The starting design is a 94-residue minibinder set against a bacteriocin from Clostridium, or possibly one domain of that protein. All structures and binding outcomes described here are computer predictions, judged by how a model scores the interface, and none has been measured.

Target sequence: MLVKFKNIGHSKKNFEKEIEEINYEKMLSCVTPYCCSSASSICFSFTNKEKTKGNVNANFHTIGYFEIVC

Starting design: SNALLAEAEPPFGDELPSPAVRAALAKVMERAMRGDSRGLLRMMQEAADEMSPKDRRIFKRGARFQARAYREMTSSARILRFLDALLRKVDQIQ

Predicted structure:
Amino acid sequence: MLVKFKNIGHSKKNFEKEIEEINYEKMLSCVTPYCCSSASSICFSFTNKEKTKGNVNANFHTIGYFEIVC
Amino acid sequence: SNALLAEAEPPFGDELPSPAVRAALAKVMERAMRGDSRGLLRMMQEAADEMSPKDRRIFKRGARFQARAYREMTSSARILRFLDALLRKVDQIQ
């Protein structure tokens, strides 16, 4: 599965990663190089019913976006 | 597109978590990543006891948001059991 990341962190980094399975650990490893926040403050929330789009959050504030391309 | 975003619950309205609330939530998340429920209710209640009523509400709301978000991102039965226990314990925090 291809995951597109948009506006990640202070640098507003855009990038894509191919991952075998969508899980917290894989998603976290994709974004931590671009985030100043500790890993434990980062979470991912879906924004659509199809669970293909969502927010990247740090300390419960949106710091970027993701989209899963199927 | 706004209809799709309307299903996302904002984690905080106009209230931002204090450093103490953020520290407590980070500890909850660290345990969630390991699936470690030992002493979870005790740890959460001890943290909440040092919070104002406002901070306690924000802590409970944040913990629910994290647990629900993480549940959507894991297939681990151990982590799912942890998150279900966490959601039940949040309701017990006074």
């Amino acid at each position: 599965m291809l995951v597109k990341f948009k506006n990640i962190g202070h640098s507003k980094k855009n990038f894509e990663k191919e991952i075998e399975e969508i899980n917290y650990e894989k998603m976290l490893s994709c974004v931590t190089p671009y985030c100043c926040s500790s890993a434990s403050s980062i979470c991912f929330s879906f924004t659509n019913k199809e669970k293909t789009k969502g927010n990247v959050n740090a300390n419960f504030h949106t710091i970027g976006y993701f989209e899963i391309v199927c | 597109s706004n209809a799709l975003l309307a299903e996302a619950e904002p984690p905080f309205g106009d209230e931002l978590p204090s450093p103490a609330v953020r520290a407590a939530l980070a500890k909850v998340m660290e345990r969630a990543m390991r699936g470690d429920s030992r002493g979870l209710l005790r740890m959460m209640q001890e943290a909440a006891d040092e919070m104002s009523p406002k901070d306690r509400r924000i802590f409970k709301r944040g913990a629910r948001f994290q647990a629900r978000a993480y549940r959507e991102m894991t297939s681990s039965a151990r982590i799912l059991r942890f998150l279900d226990a966490l959601l039940r314990k949040v309701d017990q925090i006074q």

The binder engages the target through an early loop and helices 1 and 3. Its P11, F12, L25, F65 and Q66 gather around F60, on a target loop, while its M29, M33 and Y70 meet Y24, on a target helix. Helix 3 also lies against a target strand, with A69 on that strand's S45 and E72 reaching past F46 to form a salt bridge with target K51. Binder M73 nestles among mostly hydrophobic residues and shares a main-chain hydrogen bond with target Y24.

Each round alters the reference, meaning the best design so far, and is compared with it. All changes are in the binder.

## Round 1: E9D, R22L, A69K

With E9D, R22L and A69K, predicted affinity falls sharply. The model cannot place this variant reliably, so only the old contacts offer clues. Binder E9 has no steady partner, R22 rests on target N59, and A69 faces target S45, where a long, charged lysine may lack room.

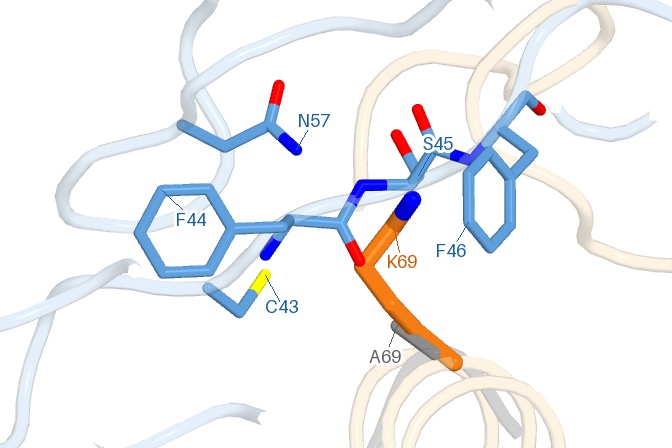
A69K is overlaid on the earlier pose near target C43, S45 and F46, with the old side chain gray, the new one orange and target residues blue. Here and below, any dashes link polar atoms that lie close in one sampled model; only those that persist from model to model count as bonds in the text.

## Round 2: F12L, L16H, Y70L

The variant carrying F12L, L16H and Y70L is superior by the score and becomes the reference. Binder L12 keeps the contact with target F60 and adds N57, while H16 turns simple packing against target H61 into a hydrogen bond. L70 stays on target Y24 but gives up tyrosine's hydrogen bond to target E25, which binder M33 now touches. The new loop contacts plausibly help, though no change is tested alone.

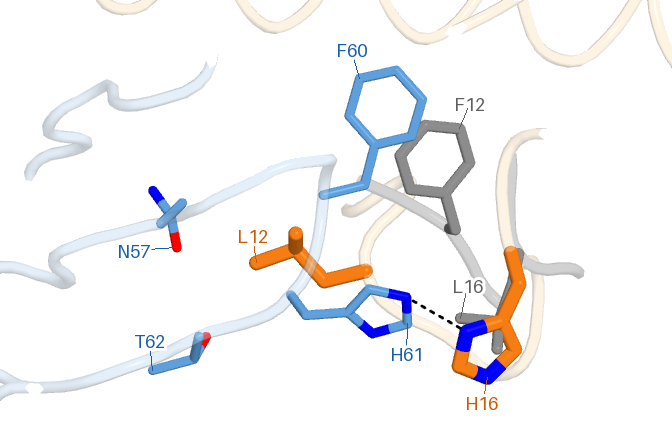
F12L and L16H appear beside target N57, F60 and H61, with the old binder overlaid on the new pose.

## Round 3: E9D, R22L, A69K

Applied to the new reference, E9D, R22L and A69K have a strongly negative predicted effect. Again no dependable complex forms in the model. Whether the trouble lies in removing arginine from target N59 or bringing lysine to S45, the revised loop does not offset it.

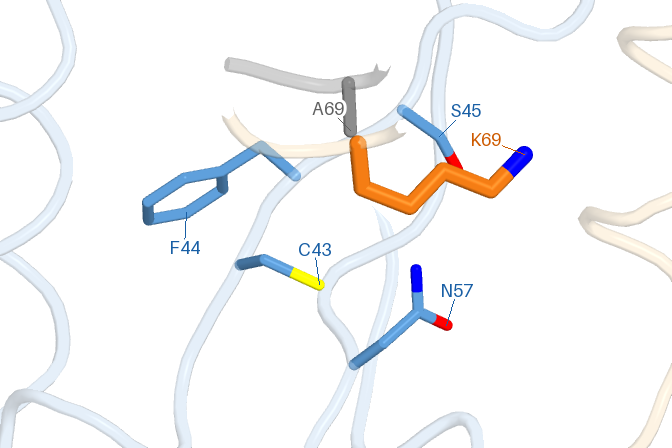
A69K is shown with target C43, F44, S45 and N57.

## Round 4: R22Q, M33K, E72R

Predicted affinity decreases greatly with R22Q, M33K and E72R. Binder Q22 still meets target N59, but K33 only grazes target Y24 and L28, where methionine lay against Y24 and E25. R72 exchanges the salt bridge to target K51 for a backbone hydrogen bond, bringing two positive side chains together. The binder shifts and its M73 loses the main-chain bond to Y24, suggesting that this whole end of the interface is disturbed.

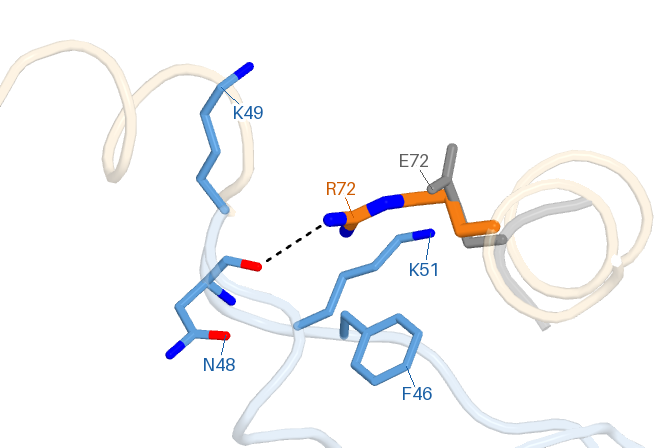
E72R is shown with target F46, K49 and K51.

## Round 5: F65K, Q66K, M73G

F65K, Q66K and M73G give a design far inferior by the score, with no reliable placement. In the reference, F65 covers target C43, S45 and N57, Q66 touches target F60, and M73 fills the site formed by target N23, Y24, M27, F44 and F46. Glycine would leave that site empty, and the two lysines would probably be costly to bury.

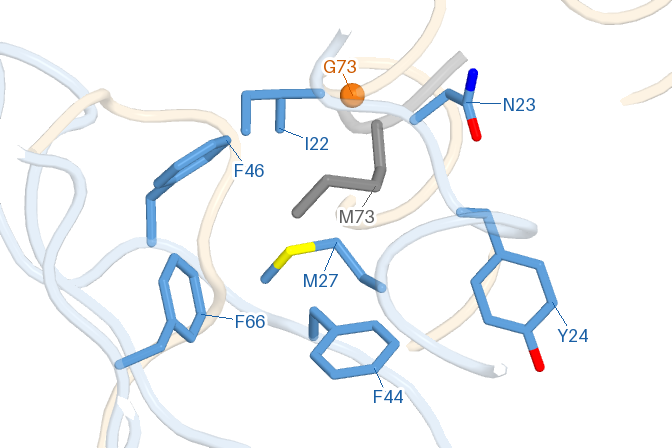
M73G is overlaid on the earlier pose among target Y24, M27, F44 and F46.

## Round 6: M33K, E72R

When M33K and E72R are made together, predicted affinity falls steeply. The binding geometry becomes uncertain, and the pair proves damaging even without R22Q. Lost methionine packing on target Y24 and charge reversal beside target K51 are both plausible causes, but their shares cannot be separated.

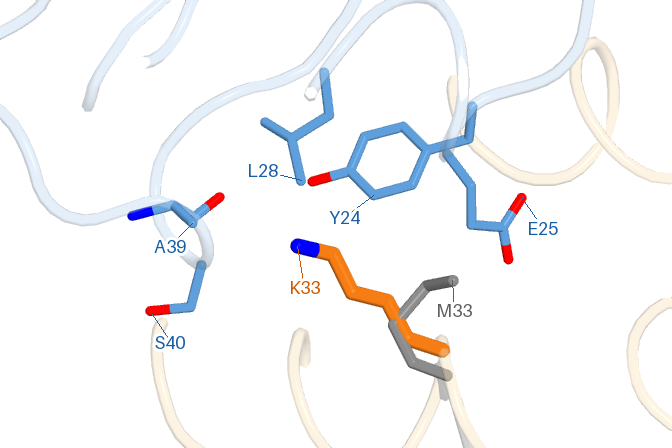
M33K is overlaid on the earlier pose near target Y24, E25 and L28.

## Round 7: P11F, M29R, G62L

The predicted effect of P11F, M29R and G62L is strongly negative, and the model settles on no clear arrangement. In the reference, P11 touches target F60 and G62 just brushes it, so larger side chains may crowd that ring. M29R also puts a charge where methionine lies against target Y24.

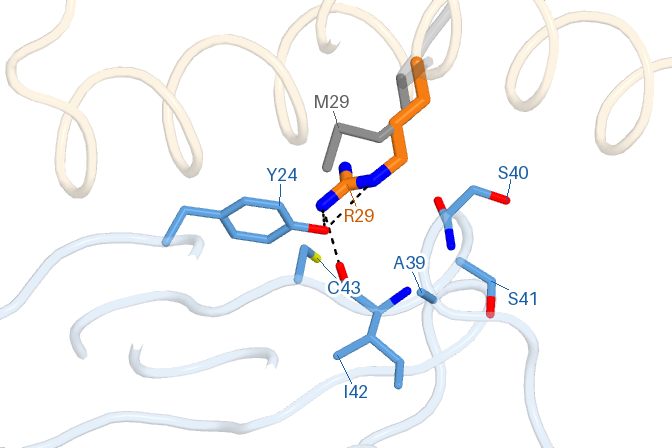
M29R is shown with target Y24, S40, S41 and C43.

## Round 8: L12F, E30D, E72M

After L12F, E30D and E72M, predicted affinity decreases sharply, leaving no trustworthy structure. Phenylalanine at binder position 12 already fits beside target F60 in the starting design, and E30 only skims target S40. Suspicion therefore leans toward E72M, which removes the charge paired with target K51, although the round does not isolate it.

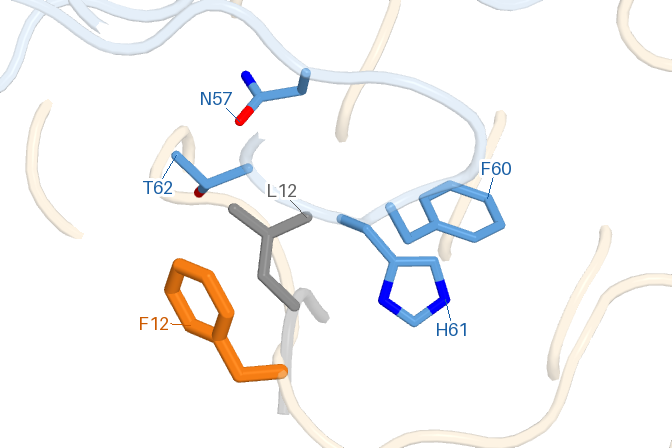
L12F is shown with target N57, F60 and H61.

## Round 9: P17D, F65W, M73F

Combining P17D, F65W and M73F makes the design much inferior by the score. D17 loses proline's contact with target F60, while W65 reaches F60 but leaves S45. F73 keeps the main-chain bond to target Y24 and touches I22, M27, F44, F46 and F66. The binder shifts, however, and its A69 comes off target S45. The larger rings may find their contacts at the expense of a close fit along the strand.

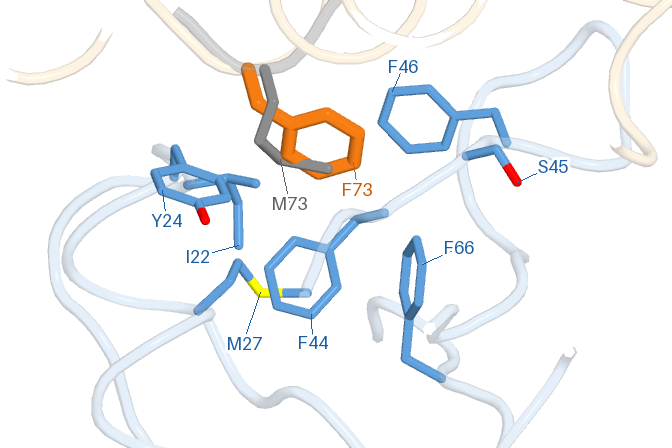
M73F is shown among target I22, Y24, F44, F46 and F66.

## Round 10: H16M, F65L, M73I

H16M, F65L and M73I bring a large fall in predicted affinity, and the variant cannot be docked with confidence. Methionine cannot reproduce histidine's hydrogen bond to target H61, and leucine offers target C43 and S45 less surface than a ring. Isoleucine branches close to the backbone, which may be awkward where the main chain bonds to target Y24.

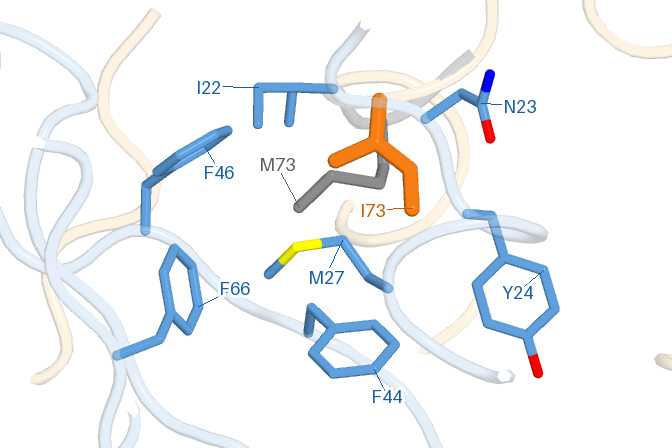
M73I is overlaid on the earlier pose near target N23, Y24, F44 and F46.

## Round 11: E9D, L70Y

For E9D with L70Y, the predicted effect is negative. Neither acid at binder position 9 holds a steady contact. Y70 regains its hydrogen bond to target E25, but binder M33 loses E25 and A69 loses target S45. In this setting, the added bond apparently fails to repay the packing lost elsewhere.

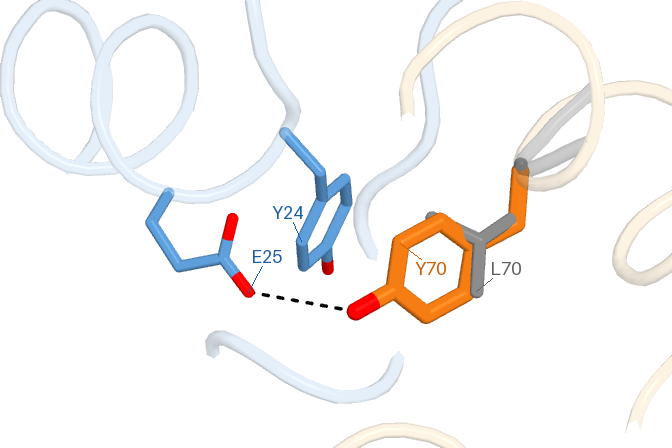
L70Y is shown with target Y24 and E25.

## Round 12: H16L, M73A, S75R

Predicted affinity falls a long way with H16L, M73A and S75R, and no convincing complex emerges. L16 cannot hydrogen-bond to target H61 through its side chain, and alanine probably leaves a cavity beside target F44 and F46. Binder S75 makes only glancing contact with target E21, and any attraction arginine might add there does not rescue the variant.

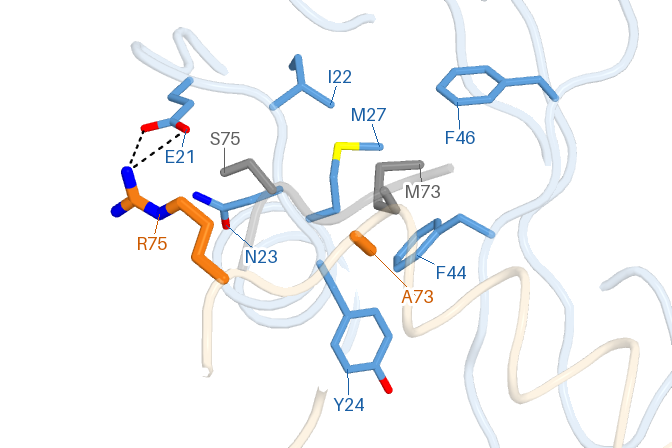
M73A and S75R are shown with target E21, Y24, F44 and F46.

## Round 13: G62K, A69Y

The pair G62K and A69Y is far inferior by the score, with its position on the target unresolved. Both changes put large side chains in place of very small ones on helix 3, near target F60 and S45 respectively. The small residues probably allow the helix to approach closely.

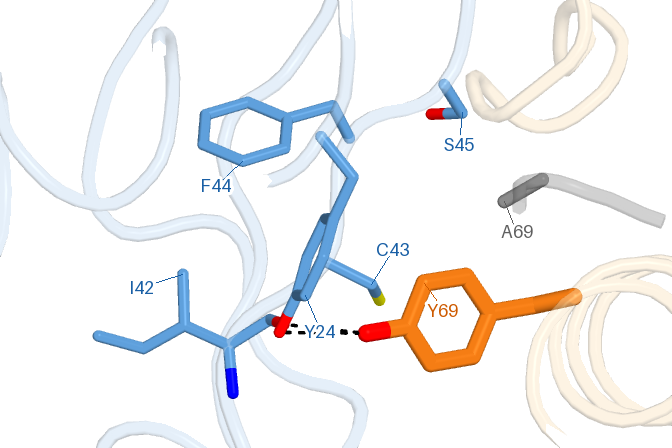
A69Y is shown with target Y24, C43, F44 and S45.

## Round 14: F65A, A69V

With F65A and A69V, predicted affinity decreases greatly, and the model finds no secure fit. F65A removes the ring covering target C43, S45 and N57, while A69V adds a branched side chain at S45 that is also less suited to a helix. Extra bulk one turn along seems no substitute for the ring.

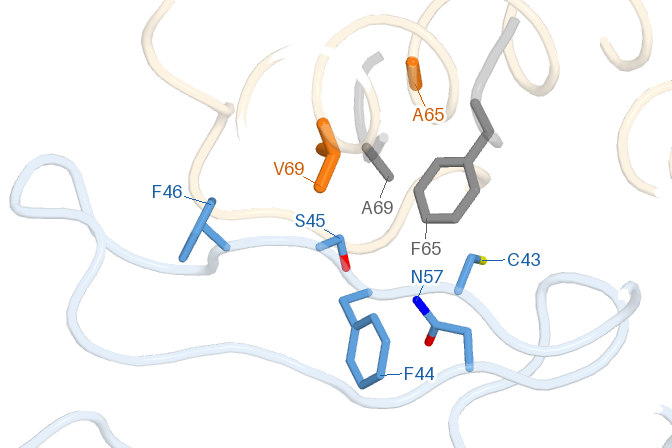
A69V and F65A are shown with target C43, S45 and N57.

## Round 15: Q66W, M73L

With Q66W and M73L, predicted affinity rises, and both changes pass into the reference. W66 retains glutamine's contact with target F60, adds C43 and hydrogen-bonds to the backbone of S40. L73 loses target M27 but preserves N23, Y24, F44, F46 and the main-chain bond.

The binder shifts, bringing its P11 onto target N57 and its M29 onto target S41 and F60. Its P17, M33 and A69 lose target F60, E25 and S45 respectively. Tighter enclosure of F60 may explain the gain, but neither change can be credited alone.

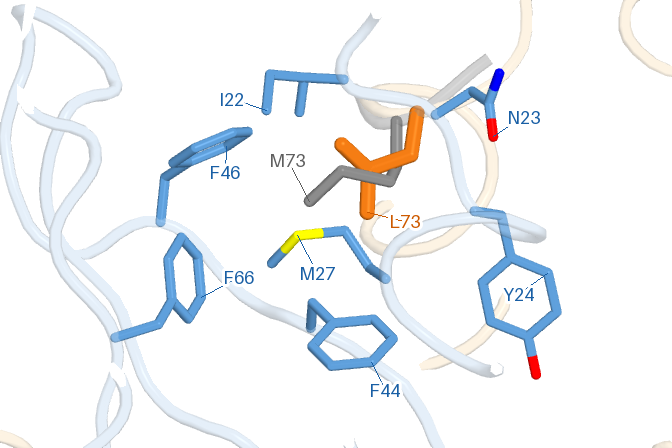
M73L is shown among target N23, Y24, M27, F44 and F46.

## Round 16: M33H, A69K, L73M

M33H, A69K and L73M have a strongly negative predicted effect and leave the binding mode undefined. Methionine at binder position 73 is compatible with earlier references, making the other changes likelier causes. Histidine replaces a flexible hydrophobic side chain on target Y24 and S40, and lysine replaces an alanine that now sits against target C43.

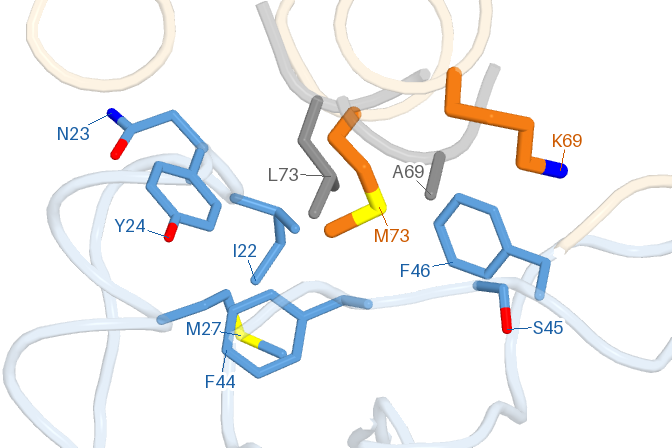
L73M and A69K are shown with target Y24, F44, S45 and F46.

## Round 17: E9D, R22L, L70Y

Predicted affinity increases with E9D, R22L and L70Y, and this variant becomes the reference. Binder R22 has no steady contact by this stage, whereas L22 lies against target N59 and F60. D9 merely brushes target N55, and Y70 rests on target Y24 without bonding to E25. Binder A3 reaches target K53, and binder E30 gains a hydrogen bond to target S40 as W66 loses its own. Binder M33 and A69 leave target S40 and C43 respectively.

Since E9D and L70Y are unfavorable together in round 11, R22L is the likeliest contributor, although the background differs. The result also points toward A69K as the problem in rounds 1 and 3.

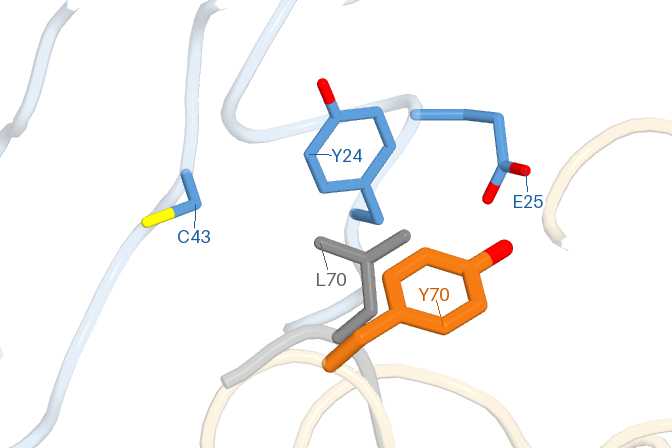
L70Y is shown with target Y24, E25 and C43.

## Round 18: A8S, L22Y, L25S

A design with A8S, L22Y and L25S is much inferior by the score and has no reliable orientation. Binder A8 scarcely meets target T47 and N55, but L22 and L25 both press on target F60. A bulkier tyrosine and a small polar serine would plausibly spoil that hydrophobic fit.

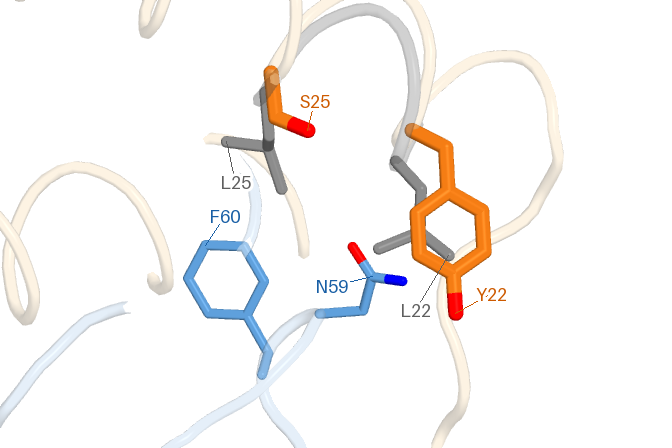
L22Y and L25S are overlaid on the earlier pose beside target N59 and F60.

## Round 19: M33Y, W66V

M33Y and W66V produce a large decrease in predicted affinity. Y33 keeps target Y24 and adds E25, and V66 still touches target F60, so the local contacts explain little. Elsewhere, binder A3, L4 and A69 lose target K53, E67 and S45 respectively. Valine may cover F60 less well, or tyrosine may alter how the binder sits.

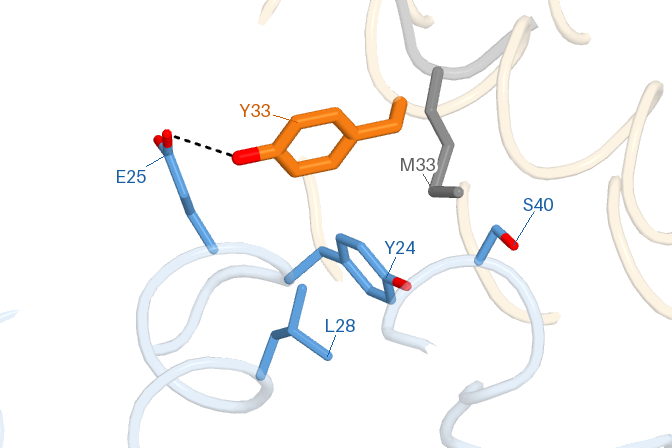
M33Y is shown with target Y24, E25, L28 and S40.

## What the target wants

The best design comes from round 17 and is far superior to the start by the score, with a confidently predicted interface. It carries E9D, F12L, L16H, R22L, Q66W and M73L, and position 70 has returned to tyrosine.

Final design: SNALLAEADPPLGDEHPSPAVLAALAKVMERAMRGDSRGLLRMMQEAADEMSPKDRRIFKRGARFWARAYRELTSSARILRFLDALLRKVDQIQ

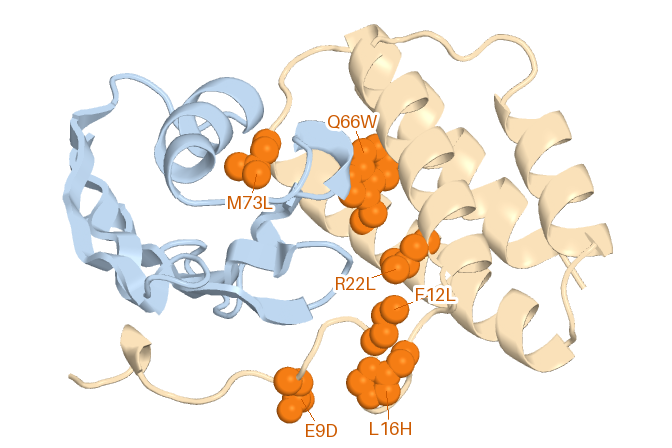
The final complex shows the target in pale blue and the binder in pale orange, with side chains that differ from the start as orange spheres.

The predictions favor a hydrophobic enclosure for target F60, supplied here by binder P11, L12, L22, L25, M29, F65 and W66. At the second patch, they favor binder M33 and either tyrosine or leucine at position 70 against target Y24. Binder position 73 does best with leucine or methionine, reaching target F44 and F46 while its backbone bonds to Y24.

Between these patches, the preferred binder residues are phenylalanine at 65 and a small alanine at 69, lying along the target strand. At the edges, the favored design pairs its E72 with target K51, bonds its E30 to target S40, and retains H16, though without its earlier bond to H61. Its N-terminal loop adds contacts with target K6, K53 and Y65 to E67.

The predictions disfavor combinations that enlarge binder positions 62 or 69, remove the acid at 72, replace M33 or F65, or put glycine, alanine, isoleucine or phenylalanine at 73. Charged or small side chains in place of those surrounding target F60 also fare poorly. Because every round makes several changes at once, these preferences are inferences, best supported where the same pattern recurs.